Side-chain substitutions in a minibinder against a stress-response A/B barrel protein

The surface that the binder covers on its target, a stress-response A/B barrel domain-containing protein, has two parts. A helical stretch presents nonpolar side chains among charged ones, and the neighbouring strands add a largely hydrophobic patch.

Target sequence: MVHKILLFNLNDPSNESLIRDKTVELLTSVPGAKNVTFRRVIEQGEVHYRFLITVDFDSMQAHDEYMVHEKHVLFSKEYFRPNISELLIQFFE

Starting binder, 90 residues: GKLSKKERAAIEKSVAALAKGKNLKDFVSDLIALIGNFTPEQKAEAKQVLYEALKKTKYGKKANDDKYIRLFADYLIDAIEDGKGELFFS

Co-folded model of the target and the binder:
């Protein structure tokens, strides 16, 4: 199982519900994208990233197919990348 | 155009390799090496070459709508213009 973690901030925090709703709508529609979550930070201590997306895949091959899938490309190009200011992506097993 | 025949052929070959199962990370790294230092005018032409090459692969045959392939080509150029293949995985 591959666990993909995206930590990020929004250019305009008022877009949180739009990005959350599009994350759930578009990414859960991609075959092989499992357990899609969107979470907001709990403001405790020093906080750098305010938002979290997680997605699970059976393999890195499944992740590669997800990356080029029409719904992911639409999400990334139209909703995600224009609206984020900072991003950290890591993969866990 | 602003791209040589050799440069166009290299882009086409790279897209064909992706469509035949080349690892996505390796494809992005190769594309950055190939076109990362292109001028804005060269990158605009590279986007068109990417689009035409993608249309000829399984990606173009699965899409019922030309919009997806144009978004895909544009998405690839955006990732390379950021200068870091890691942002592509967003």
């Amino acid at each position: 199982m591959v666990h993909k973690i995206l930590l990020f901030n929004l250019n305009d925090p008022s877009n949180e519900s739009l990005i959350r709703d599009k994350t759930v709508e578009l990414l859960t529609s991609v075959p092989g994208a499992k357990n899609v979550t969107f979470r907001r930070v709990i403001e405790q201590g020093e906080v750098h990233y305010r938002f979290l997306i997680t997605v699970d895949f059976d393999s890195m091959q499944a992740h590669d197919e997800y990356m080029v899938h029409e719904k992911h490309v639409l999400f990334s190009k139209e909703y995600f990348r224009p609206n984020i200011s900072e991003l950290l992506i890591q993969f866990f097993e | 155009g602003k791209l040589s025949k050799k440069e166009r052929a290299a882009i086409e070959k790279s897209v064909a390799a992706l469509a035949k199962g080349k690892n996505l990370k390796d494809f992005v790294s190769d594309l950055i090496a190939l076109i990362g230092n292109f001028t804005p005018e060269q990158k605009a032409e590279a986007k068109q070459v990417l689009y035409e090459a993608l249309k000829k692969t399984k990606y173009g045959k699965k899409a019922n709508d030309d919009k997806y392939i144009r978004l895909f080509a544009d998405y690839l150029i955006d990732a390379i213009e950021d200068g870091k293949g890691e942002l592509f995985f967003s």

At the outset, binder helix 5 lies against the target's helical stretch, from V68 to R81. Binder L24 and Y59 rest near target V68, while the binder's last two residues form backbone hydrogen bonds to target K4 and H72. All structures and outcomes described here are computed predictions, not measurements. Each variant is made from the best design so far and compared with it.

Variant 1. Y75I, in binder helix 5, yields a binder predicted to be tighter. The tyrosine lies against target V73, S76 and R81, whereas isoleucine meets V73 and K77, and binder K67 gains a salt bridge to target E78. A compact aliphatic group may fit better between the valine and the lysine's hydrocarbon stem. Y75I is carried forward.

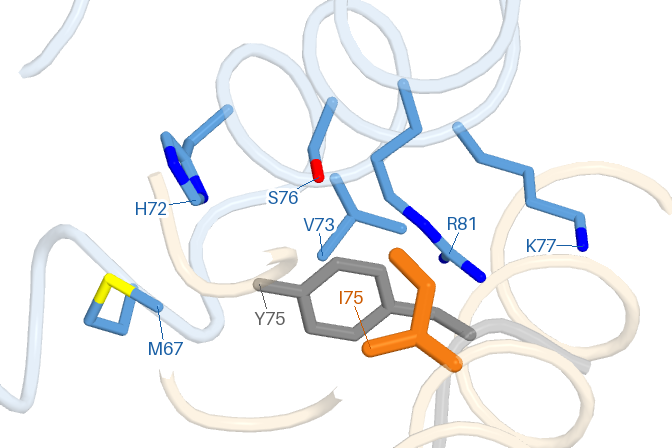
Y75I beside target V73, S76, K77 and R81, with the old side chain gray, the new one orange and target residues blue. Dashes in these pictures mark polar contacts in a single prediction; the text counts only contacts that most of the models share.

Variant 2. Predicted affinity following F88T, in binder helix 6, turns out much lower. Phenylalanine only grazes target R81, and threonine makes a backbone hydrogen bond to it. However, the backbone bond to target K4 passes from binder F89 to S90, and binder L71 loses contact with target E78. The ring may matter indirectly, by positioning the end of the chain.

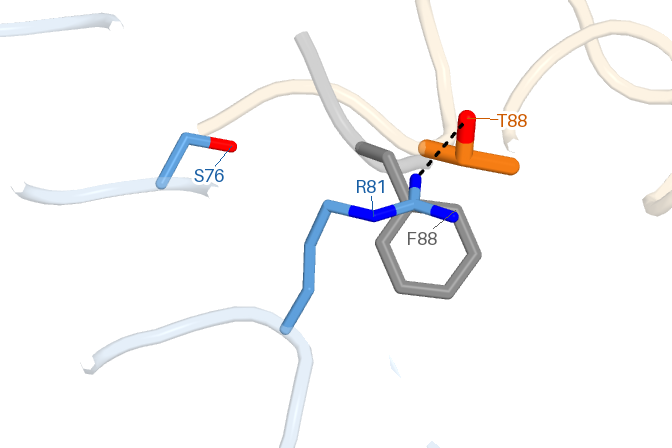
F88T beside target S76 and R81.

Variant 3. If F88A is made, the binder is expected to bind far worse. The ring that brushes target R81 shrinks to a methyl group, and the variant cannot be placed reliably on the target, so no new contacts are available to explain the loss. F88 stays.

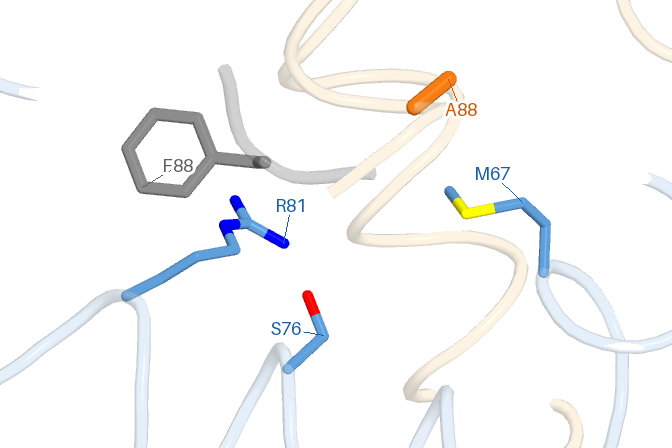
F88A, laid onto the earlier design's pose, beside target M67, S76 and R81.

Variant 4. For the D74E variant, in helix 5, predicted affinity stays about level. Aspartate already touches target K77, and the longer glutamate adds a salt bridge to it. Elsewhere, binder N64 gains hydrogen bonds to target E70, while binder K67 loses its salt bridge and binder Y68 lets go of target V68 and V73. These changes may cancel, and the substitution is not kept.

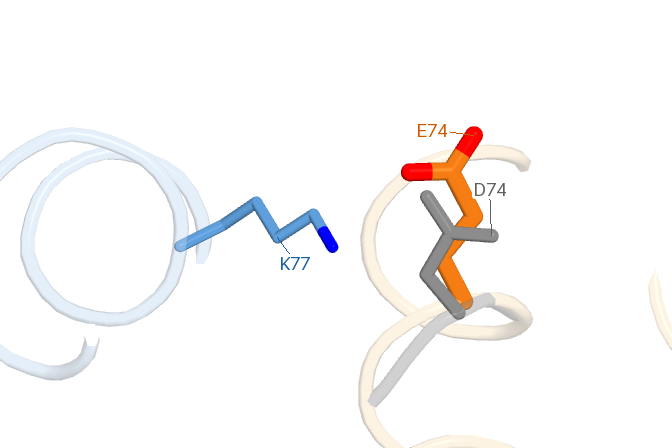
D74E beside target K77.

Variant 5. Modelling estimates that L87I, in helix 6, leaves binding essentially unchanged. The binder's leucine scarcely reaches the target's own L87, and isoleucine settles more fully against it. This closer nonpolar contact apparently adds little, and leucine remains.

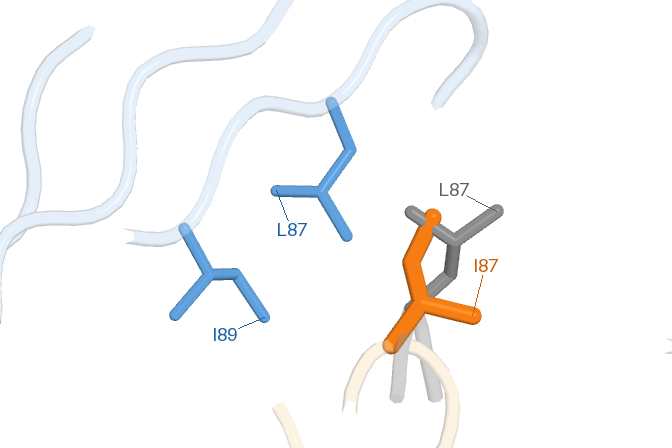
Binder L87I beside target L87 and I89.

Variant 6. L71M, in helix 5, makes the design a much stronger predicted binder. Both side chains touch target L74, K77 and E78, but the unbranched, flexible methionine may follow that surface more closely. Binder N64 also engages target E70 as binder K67 and Y68 lose contacts. The same rearrangement brings no net benefit in variant 4, which points to the methionine itself. L71M is carried forward.

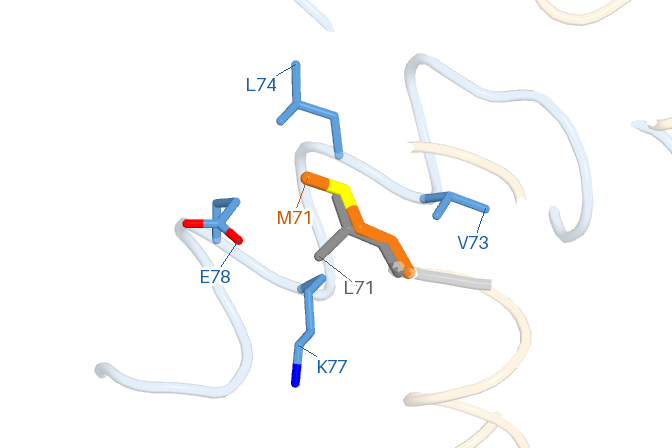
L71M beside target V73, L74, K77 and E78.

Variant 7. F89Q, in helix 6, yields a far looser binder in the prediction. Phenylalanine rests on target H63 and makes a backbone hydrogen bond to target K4. With glutamine the binder shifts: the new side chain lies against target R81 and L87, and binder N64 parts from target E70. A polar amide probably suits the original, largely nonpolar site poorly, and the substitution is dropped.

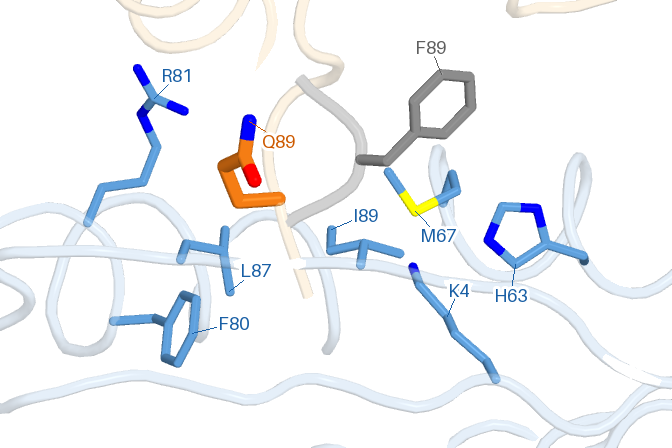
F89Q with target K4, H63, R81 and L87.

Variant 8. Computed affinity after D78M, in helix 5, turns out much lower. Aspartate only skirts target K77 and R81, whereas methionine lies against both, and binder S90 loses its hydrogen bond to target R81. The added contact probably cannot make up for removing a negative charge near two positive ones. D78 stays.

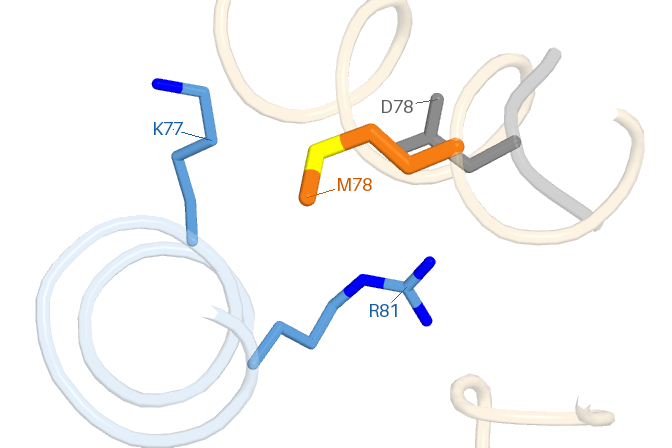
D78M beside target K77 and R81.

Variant 9. If K2S, A63T and F89M are made together, the binder is predicted to bind about equally well. In the binder's loops, position 2 has no lasting target contact with either residue, while T63 turns a faint contact with target E70 into a hydrogen bond. Binder M89 gives up the bond to target K4 and the contact with H63, only brushing K4, M67, L87 and I89. The separate effects cannot be resolved, and the set is not kept.

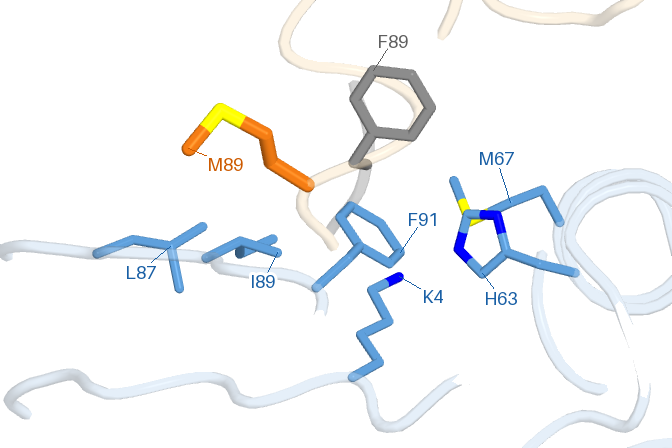
F89M with target K4, H63, M67, L87 and I89.

Variant 10. For S90I, at the binder's C terminus, modelled affinity stays roughly level. Both residues touch target F80 and make a backbone hydrogen bond to target H72. Isoleucine exchanges serine's hydrogen bond to target R81 for packing against target R81 and L87, seemingly an even trade. Serine remains.

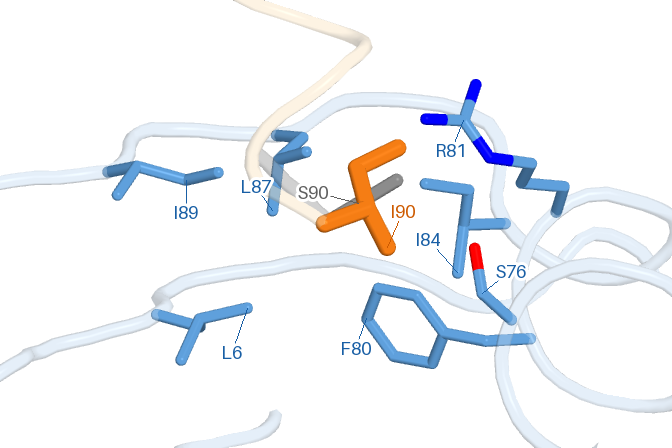
S90I beside target F80, R81 and L87.

Variant 11. Modelling estimates that N64S, D74E and F89M together boost binding. Binder S64 keeps the hydrogen bonds to target E70 with a smaller side chain, and E74 keeps the salt bridge that D74 by now makes with target K77. Binder M89 retains the backbone bond to target K4 and moves from target H63 to F91. Meanwhile, target R81 loses its bond to binder S90 and gains a salt bridge with binder D82. No single substitution can be credited, and all three are carried forward.

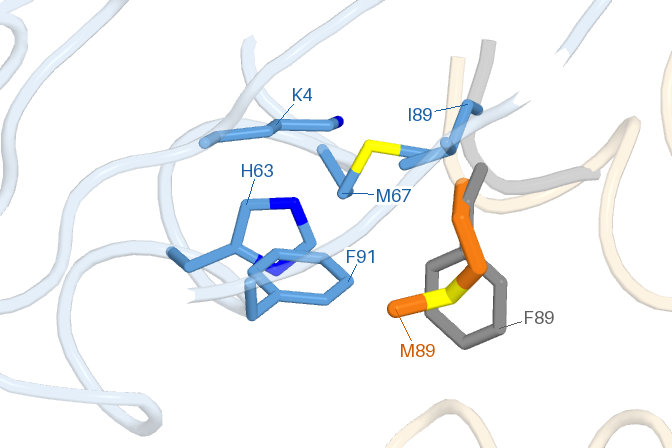
F89M with target K4, H63 and F91.

Variant 12. The reversion M71L leaves the design a much weaker predicted binder. Methionine spans target V73, L74, K77 and E78, but leucine reaches only the last two. Together with variant 6, this suggests that methionine's fit to the nonpolar part of the site is valuable. M71 stays.

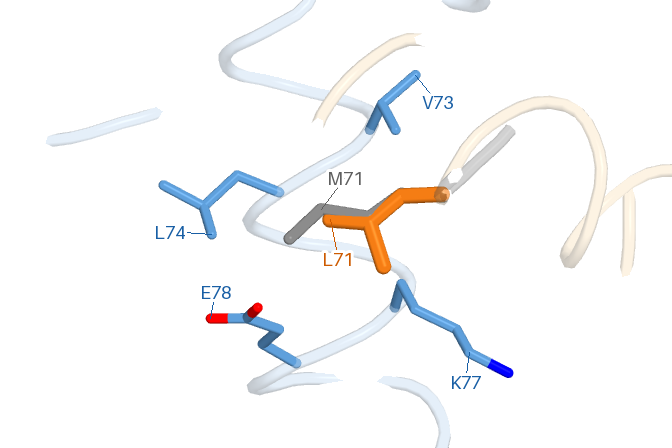
M71L beside target V73, L74, K77 and E78.

Variant 13. Y68V, E74S and F88Y, applied together, yield a binder predicted to be far looser. They remove a ring lying on target E70 and L74, remove the charge paired with target K77, and add a hydroxyl to the ring near target M67 and R81. The variant's placement is too uncertain to assign contacts, and no one substitution can be blamed. None is kept.

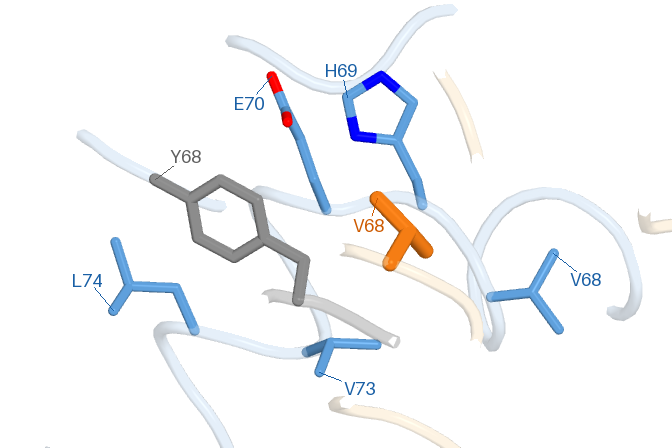
Y68V beside target V68, E70, V73 and L74.

Variant 14. Predicted affinity following L87T turns out about the same. Threonine loses the leucine's contact with target L87 but preserves the backbone hydrogen bond to target R81. As in variant 5, this side chain appears to matter little, and the best design so far is unchanged.

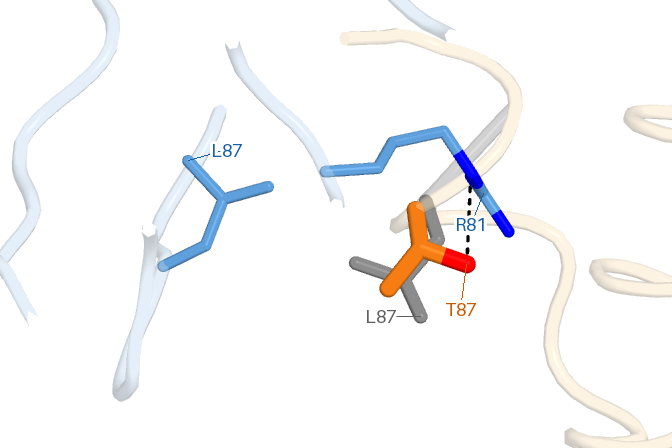
Binder L87T beside target R81 and L87.

Variant 15. If L87T, F88A and S90I are combined, the binder is expected to bind about as well as before. The backbone bonds from binder positions 87, 89 and 90 disappear, and A88 only grazes target R81. Binder I90, however, touches target L6 and I89 as well as F80. This nonpolar packing may compensate, although the contacts do not settle why F88A is tolerated here and not in variant 3. The set is not kept.

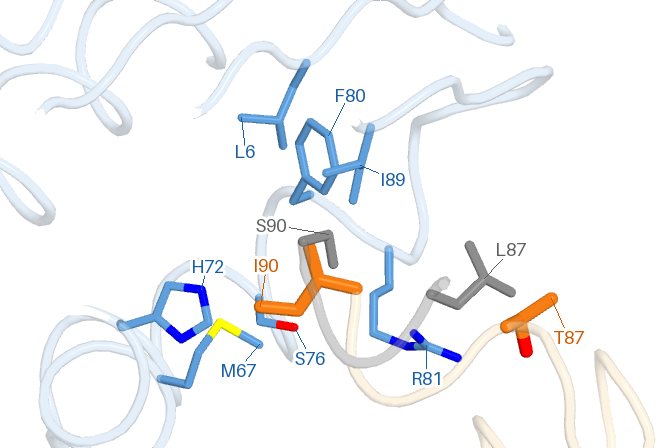
S90I and L87T with target L6, H72, F80, R81 and I89.

Variant 16. For the D78F variant, predicted affinity falls. Aspartate now forms a salt bridge with target K77. Phenylalanine instead leans on target R81, which loses its salt bridge to binder D82. As in variant 8, nonpolar bulk seems a poor replacement for charge, and D78 stays.

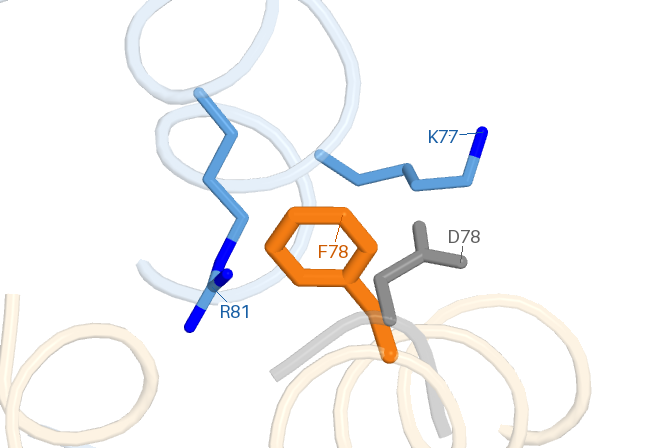
D78F beside target K77 and R81.

Variant 17. Modelling estimates that E86F, in helix 6, greatly diminishes binding. Neither residue makes much contact: glutamate lightly touches target I89, and phenylalanine target H63. Yet binder L87 and M89 lose their backbone bonds to target R81 and K4, suggesting that the ring unsettles the end of the chain. The substitution is dropped.

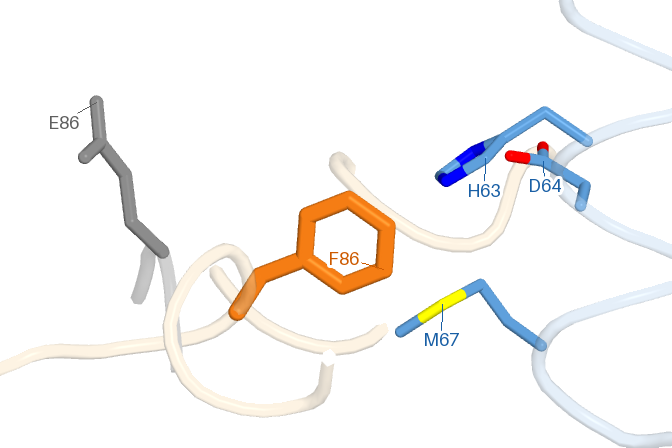
E86F, with the old binder laid onto the new pose, beside target H63, D64 and M67.

The best design overall is variant 11, which carries N64S, L71M, D74E, Y75I and F89M. It is predicted to bind far better than the starting design, and its interface is modelled with confidence.

Final sequence: GKLSKKERAAIEKSVAALAKGKNLKDFVSDLIALIGNFTPEQKAEAKQVLYEALKKTKYGKKASDDKYIRMFAEILIDAIEDGKGELFMS

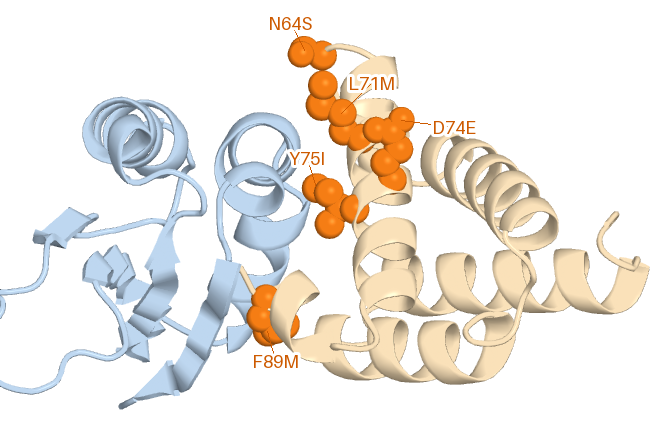
The final complex, with the target pale blue, the binder pale orange and the side chains that differ from the start as orange spheres.

Against this target, the predictions favor a binder whose helix 5 lays aliphatic side chains over target V73, L74 and the stem of K77. Methionine at binder position 71 has the clearest support, followed by isoleucine at 75. Alongside them, acidic residues at binder positions 74, 78 and 82 pair with target K77 and R81. A small hydrogen-bonding residue at binder position 64 meets target E70. Binder L24, Y59, Y68 and F72 complete the packing on the helical stretch, though none is tested alone.

At the strands, the predictions favor a nonpolar residue, methionine or phenylalanine, at binder position 89, in a tail whose backbone can bond to target K4, H72 and R81. Binder positions 87 and 90 accept either small polar or aliphatic side chains. The changes to avoid are nonpolar replacements for D78, leucine at 71, glutamine at 89, phenylalanine at 86, and shrinking F88 on its own, even though several of these positions make only light contact with the target.